Mutations in an antibody Fv against a CUB domain

The target was a CUB domain of human CUB and sushi domain-containing protein 1.

Target sequence: CPANEVRTGSSGVILSPGYPGNYFNSQTCSWSIKVEPNYNITIFVDTFQSEKQFDALEVFDGSSGQSPLLVVLSGNHTEQSNFTSRSNQLYLRWSTDHATSKKGFKIRYAAP

Starting Fv, with heavy (H:) and light (L:) chains each numbered sequentially: VH: EVTLKESGPALVKPTQTLTLTCTFSGFSLLKSVFQAGWIRQPPGKALEWLANIRRSDAKFYNPSLKNRLTISKDTSKNQVVLTMTNMDPVDTATYYCARLTVQDIDVWGQGTMVTVSS VL: DIQMTQSPSSLSASVGDRVTITCLASEDIFNRLAWYQQKPGKAPKLLIYAADKLESGVPSRFSGSGSGTDYTLTISSLQPEDFATYYCQQTVSNYYTFGGGTKVEIK

Folding the sequences together gives this model.
Amino acid sequence: CPANEVRTGSSGVILSPGYPGNYFNSQTCSWSIKVEPNYNITIFVDTFQSEKQFDALEVFDGSSGQSPLLVVLSGNHTEQSNFTSRSNQLYLRWSTDHATSKKGFKIRYAAP
Amino acid sequence: EVTLKESGPALVKPTQTLTLTCTFSGFSLLKSVFQAGWIRQPPGKALEWLANIRRSDAKFYNPSLKNRLTISKDTSKNQVVLTMTNMDPVDTATYYCARLTVQDIDVWGQGTMVTVSS
Amino acid sequence: DIQMTQSPSSLSASVGDRVTITCLASEDIFNRLAWYQQKPGKAPKLLIYAADKLESGVPSRFSGSGSGTDYTLTISSLQPEDFATYYCQQTVSNYYTFGGGTKVEIK
Repeated sequence: CPANEVRTGSSGVILSPGYPGNYFNSQTCSWSIKVEPNYNITIFVDTFQSEKQFDALEVFDGSSGQSPLLVVLSGNHTEQSNFTSRSNQLYLRWSTDHATSKKGFKIRYAAP
Repeated sequence: EVTLKESGPALVKPTQTLTLTCTFSGFSLLKSVFQAGWIRQPPGKALEWLANIRRSDAKFYNPSLKNRLTISKDTSKNQVVLTMTNMDPVDTATYYCARLTVQDIDVWGQGTMVTVSS
Repeated sequence: DIQMTQSPSSLSASVGDRVTITCLASEDIFNRLAWYQQKPGKAPKLLIYAADKLESGVPSRFSGSGSGTDYTLTISSLQPEDFATYYCQQTVSNYYTFGGGTKVEIK
């Protein structure tokens, strides 16, 4: 489970720990995405399934958890969806409680 | 079902400090990723956002009132507390507690009217 | 800070009228805008989130549209229960700013 894993490429894939198996309980994982200045970052949600409300992927538009929230993903997201940042950085934080795990997530990101 | 209930004084004198408490039922402030916050509305006037607090304890305040506001939570009591210093008659309003998502406010309390006068 | 300017501040309309309310943001809010209905003495109630998505249980005569800085709430055929004050709110920043409100009154 990464603690602020830094990603500087213009695209990539982020997976919940244990993917494609179920994720693990009692985890806090985080990633930072930083692309070239003046570019935005788009997140594409390929798969997301978690215990609603408690196990969540928080996506912050900026460099830290003090930045504005872009989206919070929790529960089951079966619709294809994407979210585009206002800045050239995202901070992602995955938190799970002590019970109930599900498939977790596969997300992709890209900058122009 | 999630419900929010505001509690605090109905009357406050000018210069005093207002303390309002919001009690959450059907929802865990400790465990849930949703945010909690406060909005006020003077009689006959617009809604004004005051403050919000995240699960992580990150706190955000209306910049025009920043020096007067403090938001905190007591997860053991499932409560969010707003403190507003140096009250003035213009602060007379209904104060609402709220649960915030990223996209909206999805649950509102009933509101509590606070009158500031001598 | 993102400033939200709502217009008109009030309007008078008859049952069956099409009503349009405008909300302007001081900068792009990327469709992260909510609309609320408030009746006297009551807490506000969510109508629209993410600019154009209807909250569960809200009648289909309510719709939201717009992009960038310009957003609109439309009531296609005003009903007696729709006489209320309407607020927009940006939800893109940490500071969740409301518009000034639009009071819809019976003519």

All structures and outcomes here were computed, and none reflects a measured affinity.

Variant 1. H:Val33→Tyr was paired with H:Arg54→Asn. In CDR-H1, the valine had shared a backbone hydrogen bond with target Gln53 and rested against Ala56, Glu58 and Val72. In CDR-H2, the arginine had bonded to the target backbone at Gly65 and Ser67 and lain against Leu69. The pair was predicted to be very harmful, leaving the start as the working design. No reliable complex emerged; tyrosine may have been too bulky, or asparagine too short.

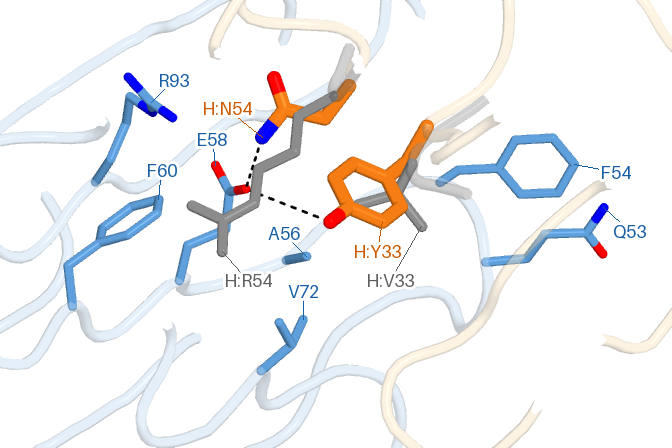
H:Val33→Tyr and H:Arg54→Asn near target Gln53, Glu58 and Phe60, with the old binder overlaid on the new pose, old side chains gray, new ones orange and target residues blue. Only one of the repeated predictions is pictured each time, with dashes for its possible hydrogen bonds; the text goes by what most predictions agree on, which may be fewer bonds.

Variant 2. H:Lys31→Ser and H:Ser32→Lys exchanged neighbors in CDR-H1, where the lysine had lain against target Phe54 and the serine had hydrogen-bonded to target Gln53. The exchange was predicted to be helpful and became the working design. H:Ser31 only grazed target Gln53, while H:Lys32 took over the backbone bond to it from H:Val33, bonded to the backbone of target Phe54 and contacted Phe54 and Ser95. A long side chain probably reached this surface better from position 32.

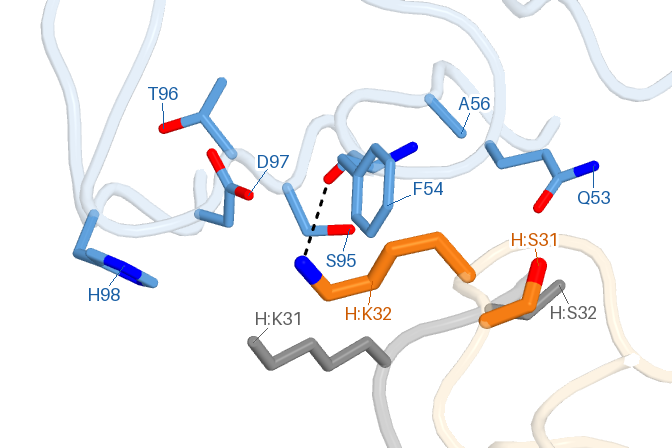
H:Lys31→Ser and H:Ser32→Lys with target Gln53, Phe54 and Ser95.

Variant 3. L:Glu27→Gln altered a CDR-L1 residue salt-bridged to target Arg86, and L:Asn94→Leu a CDR-L3 residue that bonded to the backbone of target Gln66 and touched Pro68. Predicted to be strongly harmful, both were dropped. The binder could not be placed with confidence. Losing either the negative charge or the hydrogen-bonding amide could have been responsible.

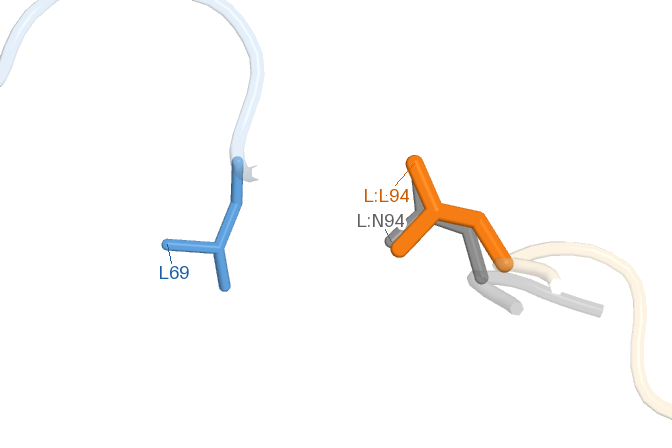
L:Asn94→Leu near target Leu69, with the old binder overlaid on the new pose.

Variant 4. H:Ser31→Lys and H:Lys32→Asn replaced the serine that grazed target Gln53 and the lysine that engaged target Gln53, Phe54 and Ser95. The combination was predicted to be very harmful and was set aside. Its pose was uncertain, but asparagine plausibly lacked the reach of lysine, and a lysine one position earlier apparently did not compensate.

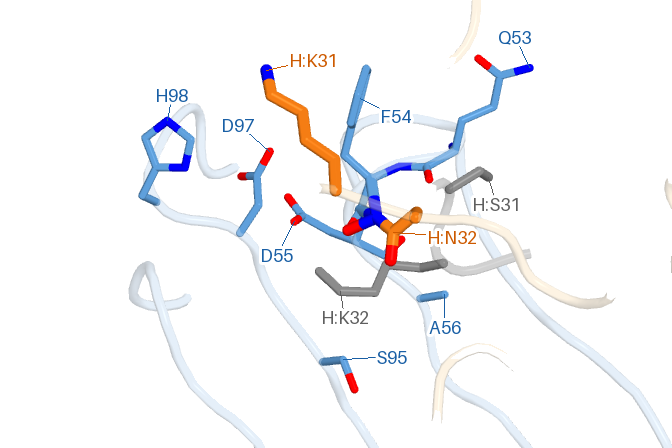
H:Ser31→Lys and H:Lys32→Asn with target Gln53, Phe54 and Ser95.

Variant 5. L:Ser93→Ile and L:Asn94→Tyr enlarged two CDR-L3 residues. The serine had brushed target Pro68, while the asparagine had rested on it and bonded to the backbone of target Gln66. The prediction was one of severe harm, and neither was kept. No dependable pose resulted. Together with variant 3, this suggested that L:94 suited a small polar residue, although it never changed alone.

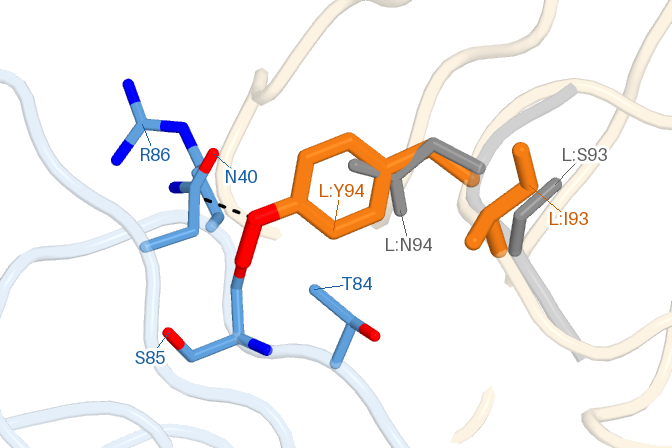
L:Ser93→Ile and L:Asn94→Tyr near target Thr84, Ser85 and Arg86, with the old binder overlaid on the new pose.

Variant 6. H:Ser56→Asp changed a CDR-H2 residue just within reach of target Arg93, and L:Phe30→Tyr a CDR-L1 ring lying against target Arg86. Both entered the working design, as the pair was predicted to be helpful. The aspartate formed a salt bridge with Arg93, the tyrosine kept the contact with Arg86, and H:Arg55 gained a hydrogen bond to target Ser95. The new charge pair offered a likely explanation, though the tyrosine may have contributed.

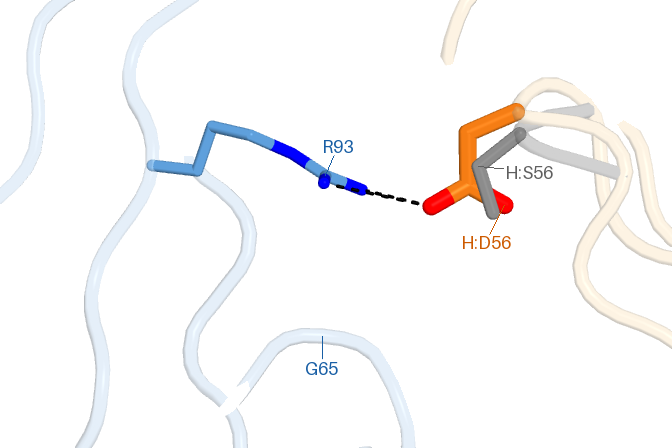
H:Ser56→Asp with target Gly65 and Arg93.

Variant 7. H:Arg54→Phe replaced the arginine bonded to the backbone of target Gly65 and Ser67, while L:Tyr30→Asp replaced the ring against target Arg86. This variant was predicted to be very harmful and was discarded. Its contacts could not be assigned reliably. Phenylalanine has no side-chain hydrogen-bond donor and aspartate no broad packing face, so either may have been costly.

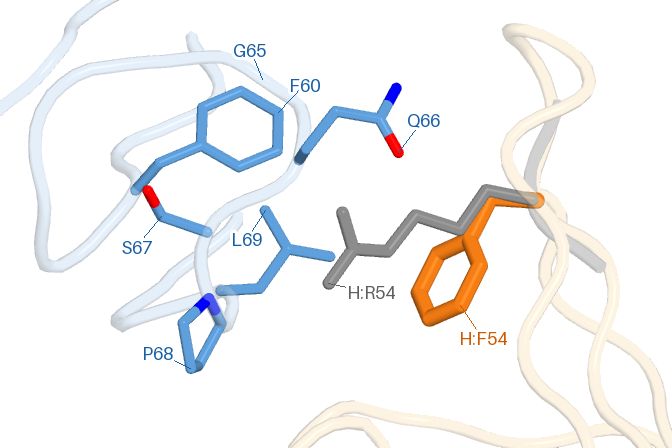
H:Arg54→Phe with target Phe60 and the loop from Gly65 to Leu69.

Variant 8. H:Arg55→His and H:Asp56→Asn altered adjacent CDR-H2 charges. The arginine had formed a salt bridge with target Glu58 and bonded to Ser95, while sitting near the like-charged target Arg93, the aspartate's partner. The result was predicted to be harmful, so the working design stood. Histidine hydrogen-bonded to Glu58, but asparagine scarcely reached Arg93. Giving up both salt bridges at once probably accounted for the decline.

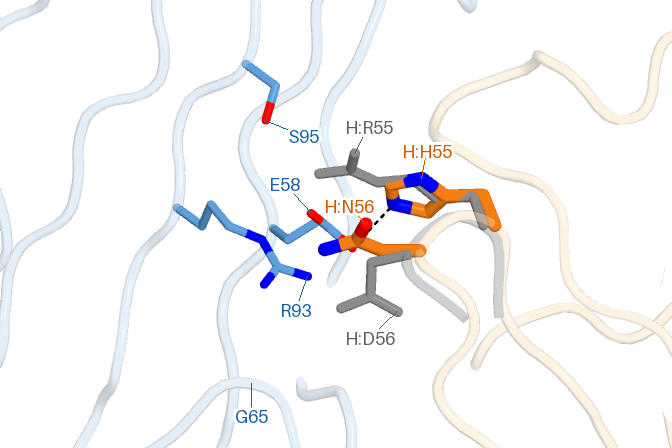
H:Arg55→His and H:Asp56→Asn with target Glu58, Arg93 and Ser95.

Variant 9. H:Ser31→Asn was combined with L:Tyr30→Asp. The serine by then bonded to the backbone of target Gln53, and the tyrosine lay against target Arg86. Predicted to be harmful, the pair was not retained. Asparagine bonded to Gln53, whereas aspartate left Arg86 and only skimmed target Thr84. Although the backbone of L:Asp28 gained a bond to Arg86, an opposite charge at L:30 seemed a poor substitute for aromatic packing.

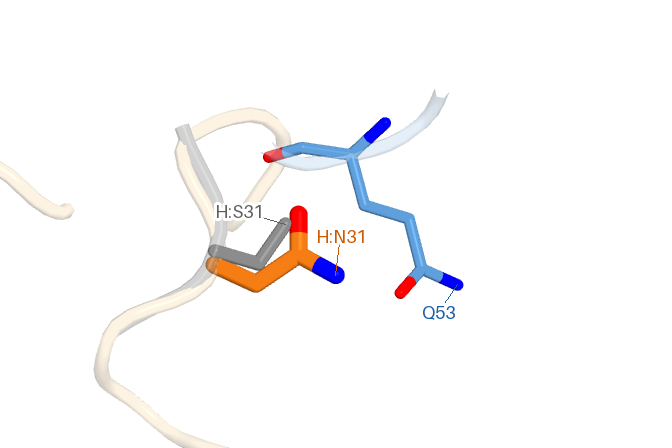
H:Ser31→Asn with target Gln53.

Variant 10. H:Ser31→Lys and L:Tyr30→Phe restored two starting residues, at positions touching the backbone of target Gln53 and target Arg86, respectively. The effect was predicted to be strongly harmful, and both were rejected. Lysine bonded to Gln53 and phenylalanine still met Arg86, while H:Val33 shifted from target Val72 to Gln53. These modest contact changes did not explain so large a loss.

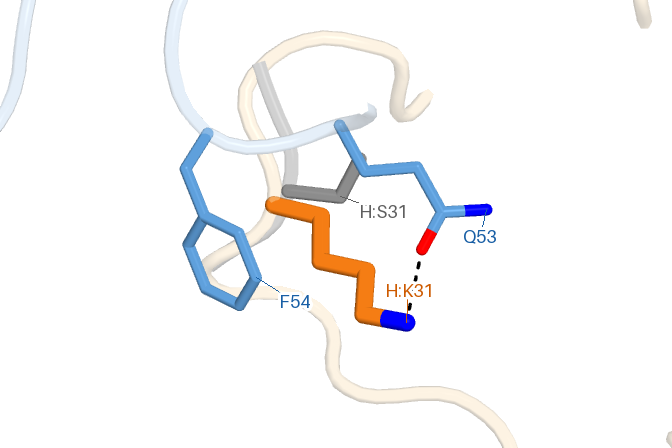
H:Ser31→Lys with target Gln53 and Phe54.

Variant 11. H:Ser31→Lys came with H:Arg55→Trp, replacing the serine bonded to the backbone of target Gln53 and the arginine that engaged target Glu58 and Ser95. This too was predicted to be very harmful and was dropped. Lysine contacted target Gln53 and Phe54, and tryptophan hydrogen-bonded to Glu58, but H:Asp56 and L:Val92 lost their packing against target Arg93 and Arg86, respectively. The bulky ring or the adjacent lysines may have disturbed the fit.

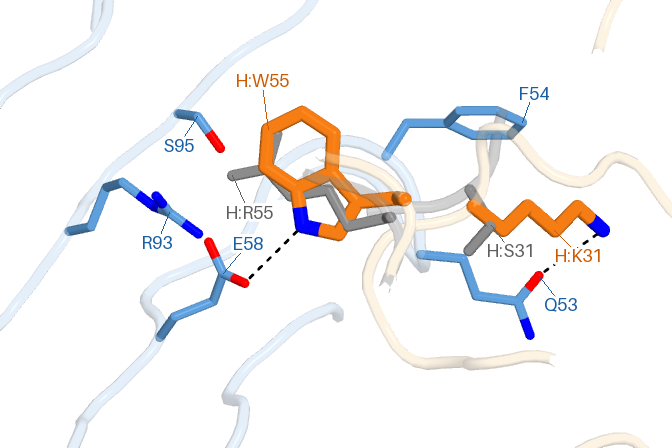
H:Ser31→Lys and H:Arg55→Trp with target Gln53, Phe54, Glu58 and Arg93.

Variant 12. H:Gln35→Trp in CDR-H1 and H:Ala58→Val in CDR-H2 enlarged residues in faint contact, the first with target Leu69 and the second with target Gly65 and Gln66. They were predicted to be harmless but brought no clear gain, so neither was adopted. Tryptophan settled against Leu69 and valine against Gln66, while H:Arg54 lost its contact with Leu69. The gains and losses may have cancelled.

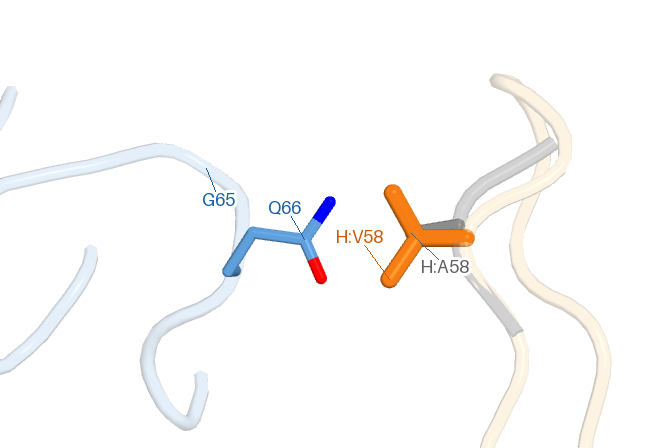
H:Ala58→Val with target Gly65 and Gln66.

Variant 13. H:Phe27→Ser replaced a CDR-H1 ring resting on target Gln53, and L:Glu27→Asp shortened the acid paired with target Arg86. The two were predicted to be severely harmful and were left behind. No trustworthy pose was obtained. The ring may have supported its loop, or the shorter acid may have fallen short of Arg86.

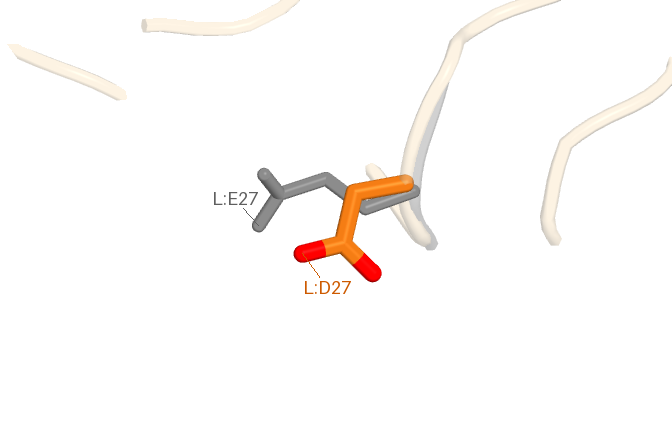
L:Glu27→Asp with the old binder overlaid on the new pose and no target residue near enough to draw.

Variant 14. H:Arg55→His was paired with L:Ser93→Thr. The arginine had engaged target Glu58 and Ser95 close to Arg93, and the serine had brushed target Pro68. Predicted to be helpful, this variant became the working design. Histidine hydrogen-bonded to Glu58, and threonine lightly touched target Pro68 and Arg86. A largely neutral histidine may have eased repulsion from Arg93 while H:Asp56, unlike in variant 8, preserved its salt bridge. The threonine's share could not be separated.

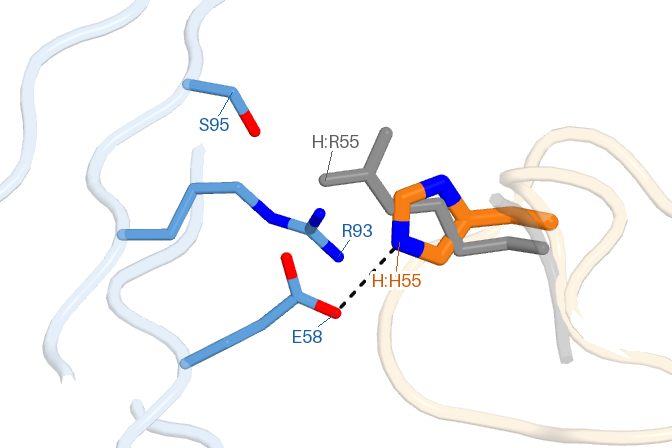
H:Arg55→His with target Glu58, Arg93 and Ser95.

Variant 15. H:Val33→Gln and H:Ala58→Asn put amides where valine had rested on target Gln53 and alanine had grazed target Gln66. The change was predicted to be harmful and was not carried forward. Asparagine bonded to the backbone of target Gly65, but glutamine made only glancing contacts, and H:Ser31 and H:Lys32 each lost a hydrogen bond to the target. The longer polar residue at H:33 may have unsettled CDR-H1.

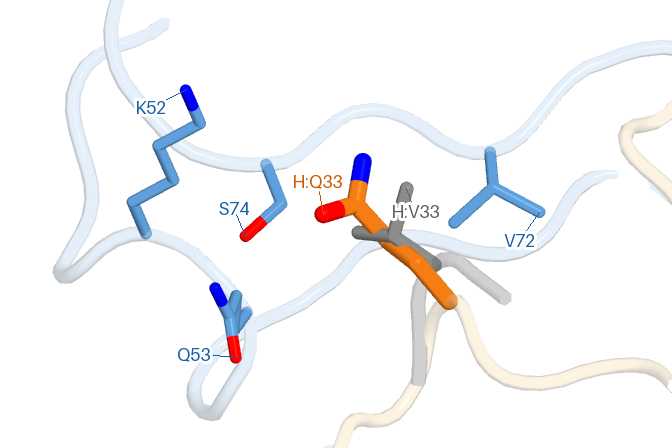
H:Val33→Gln with target Lys52, Gln53, Val72 and Ser74.

Variant 16. H:Lys32→Ser replaced the residue engaging target Gln53, Phe54, Ala56 and Ser95, and L:Tyr30→Phe removed the hydroxyl from the ring against target Arg86. The pair was predicted to be very harmful and was discarded. Phenylalanine kept its contact, but serine bonded only to Gln53. Loss of the lysine's wider network was the likelier cause, though not an isolated one.

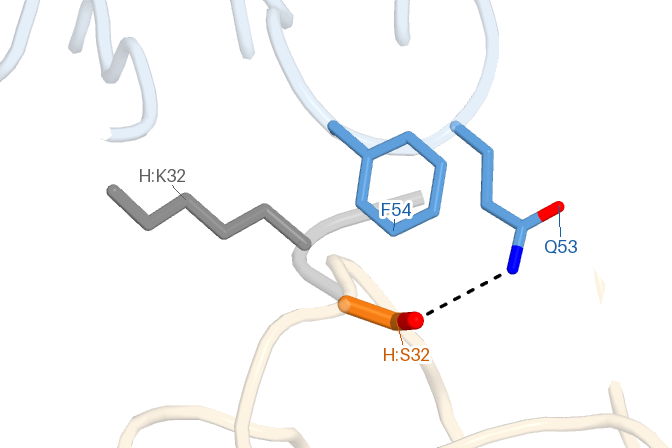
H:Lys32→Ser near target Gln53 and Phe54, with the old binder overlaid on the new pose.

The best design was variant 14, predicted to be far better than the start, with a confidently modelled interface. It carried H:Lys31→Ser, H:Ser32→Lys, H:Arg55→His, H:Ser56→Asp, L:Phe30→Tyr and L:Ser93→Thr.

Final sequence: VH: EVTLKESGPALVKPTQTLTLTCTFSGFSLLSKVFQAGWIRQPPGKALEWLANIRHDDAKFYNPSLKNRLTISKDTSKNQVVLTMTNMDPVDTATYYCARLTVQDIDVWGQGTMVTVSS VL: DIQMTQSPSSLSASVGDRVTITCLASEDIYNRLAWYQQKPGKAPKLLIYAADKLESGVPSRFSGSGSGTDYTLTISSLQPEDFATYYCQQTVTNYYTFGGGTKVEIK

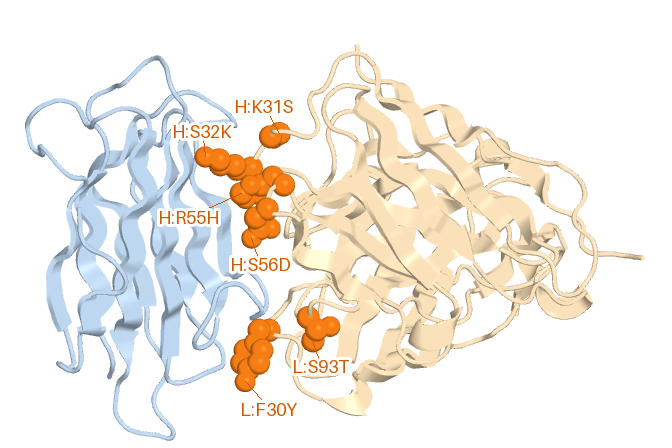
The final complex, with the target pale blue, the binder pale orange and side chains differing from the start as orange spheres.

Because mutations came in pairs, preferences at single positions remained inferences. Around target Gln53, Phe54 and Ser95, the predictions favored a small serine at H:31, a long lysine at H:32 and a compact valine at H:33. In CDR-H2 they favored H:Arg54 bonding to the backbone of target Gly65, an acid at H:56 facing target Arg93 and, alongside that acid and L:Thr93, histidine at H:55 facing target Glu58. Target Arg86 was best served by glutamate at L:27 and tyrosine at L:30, and target Gln66 and Pro68 by asparagine at L:94. H:Val102, L:Arg32 and L:Val92 also contacted the target but were never varied. The predictions argued against lysine at H:31, shorter residues at H:32, larger ones at H:33 or L:94, aspartate at L:30, and replacing H:Phe27, H:Arg54 or L:Glu27.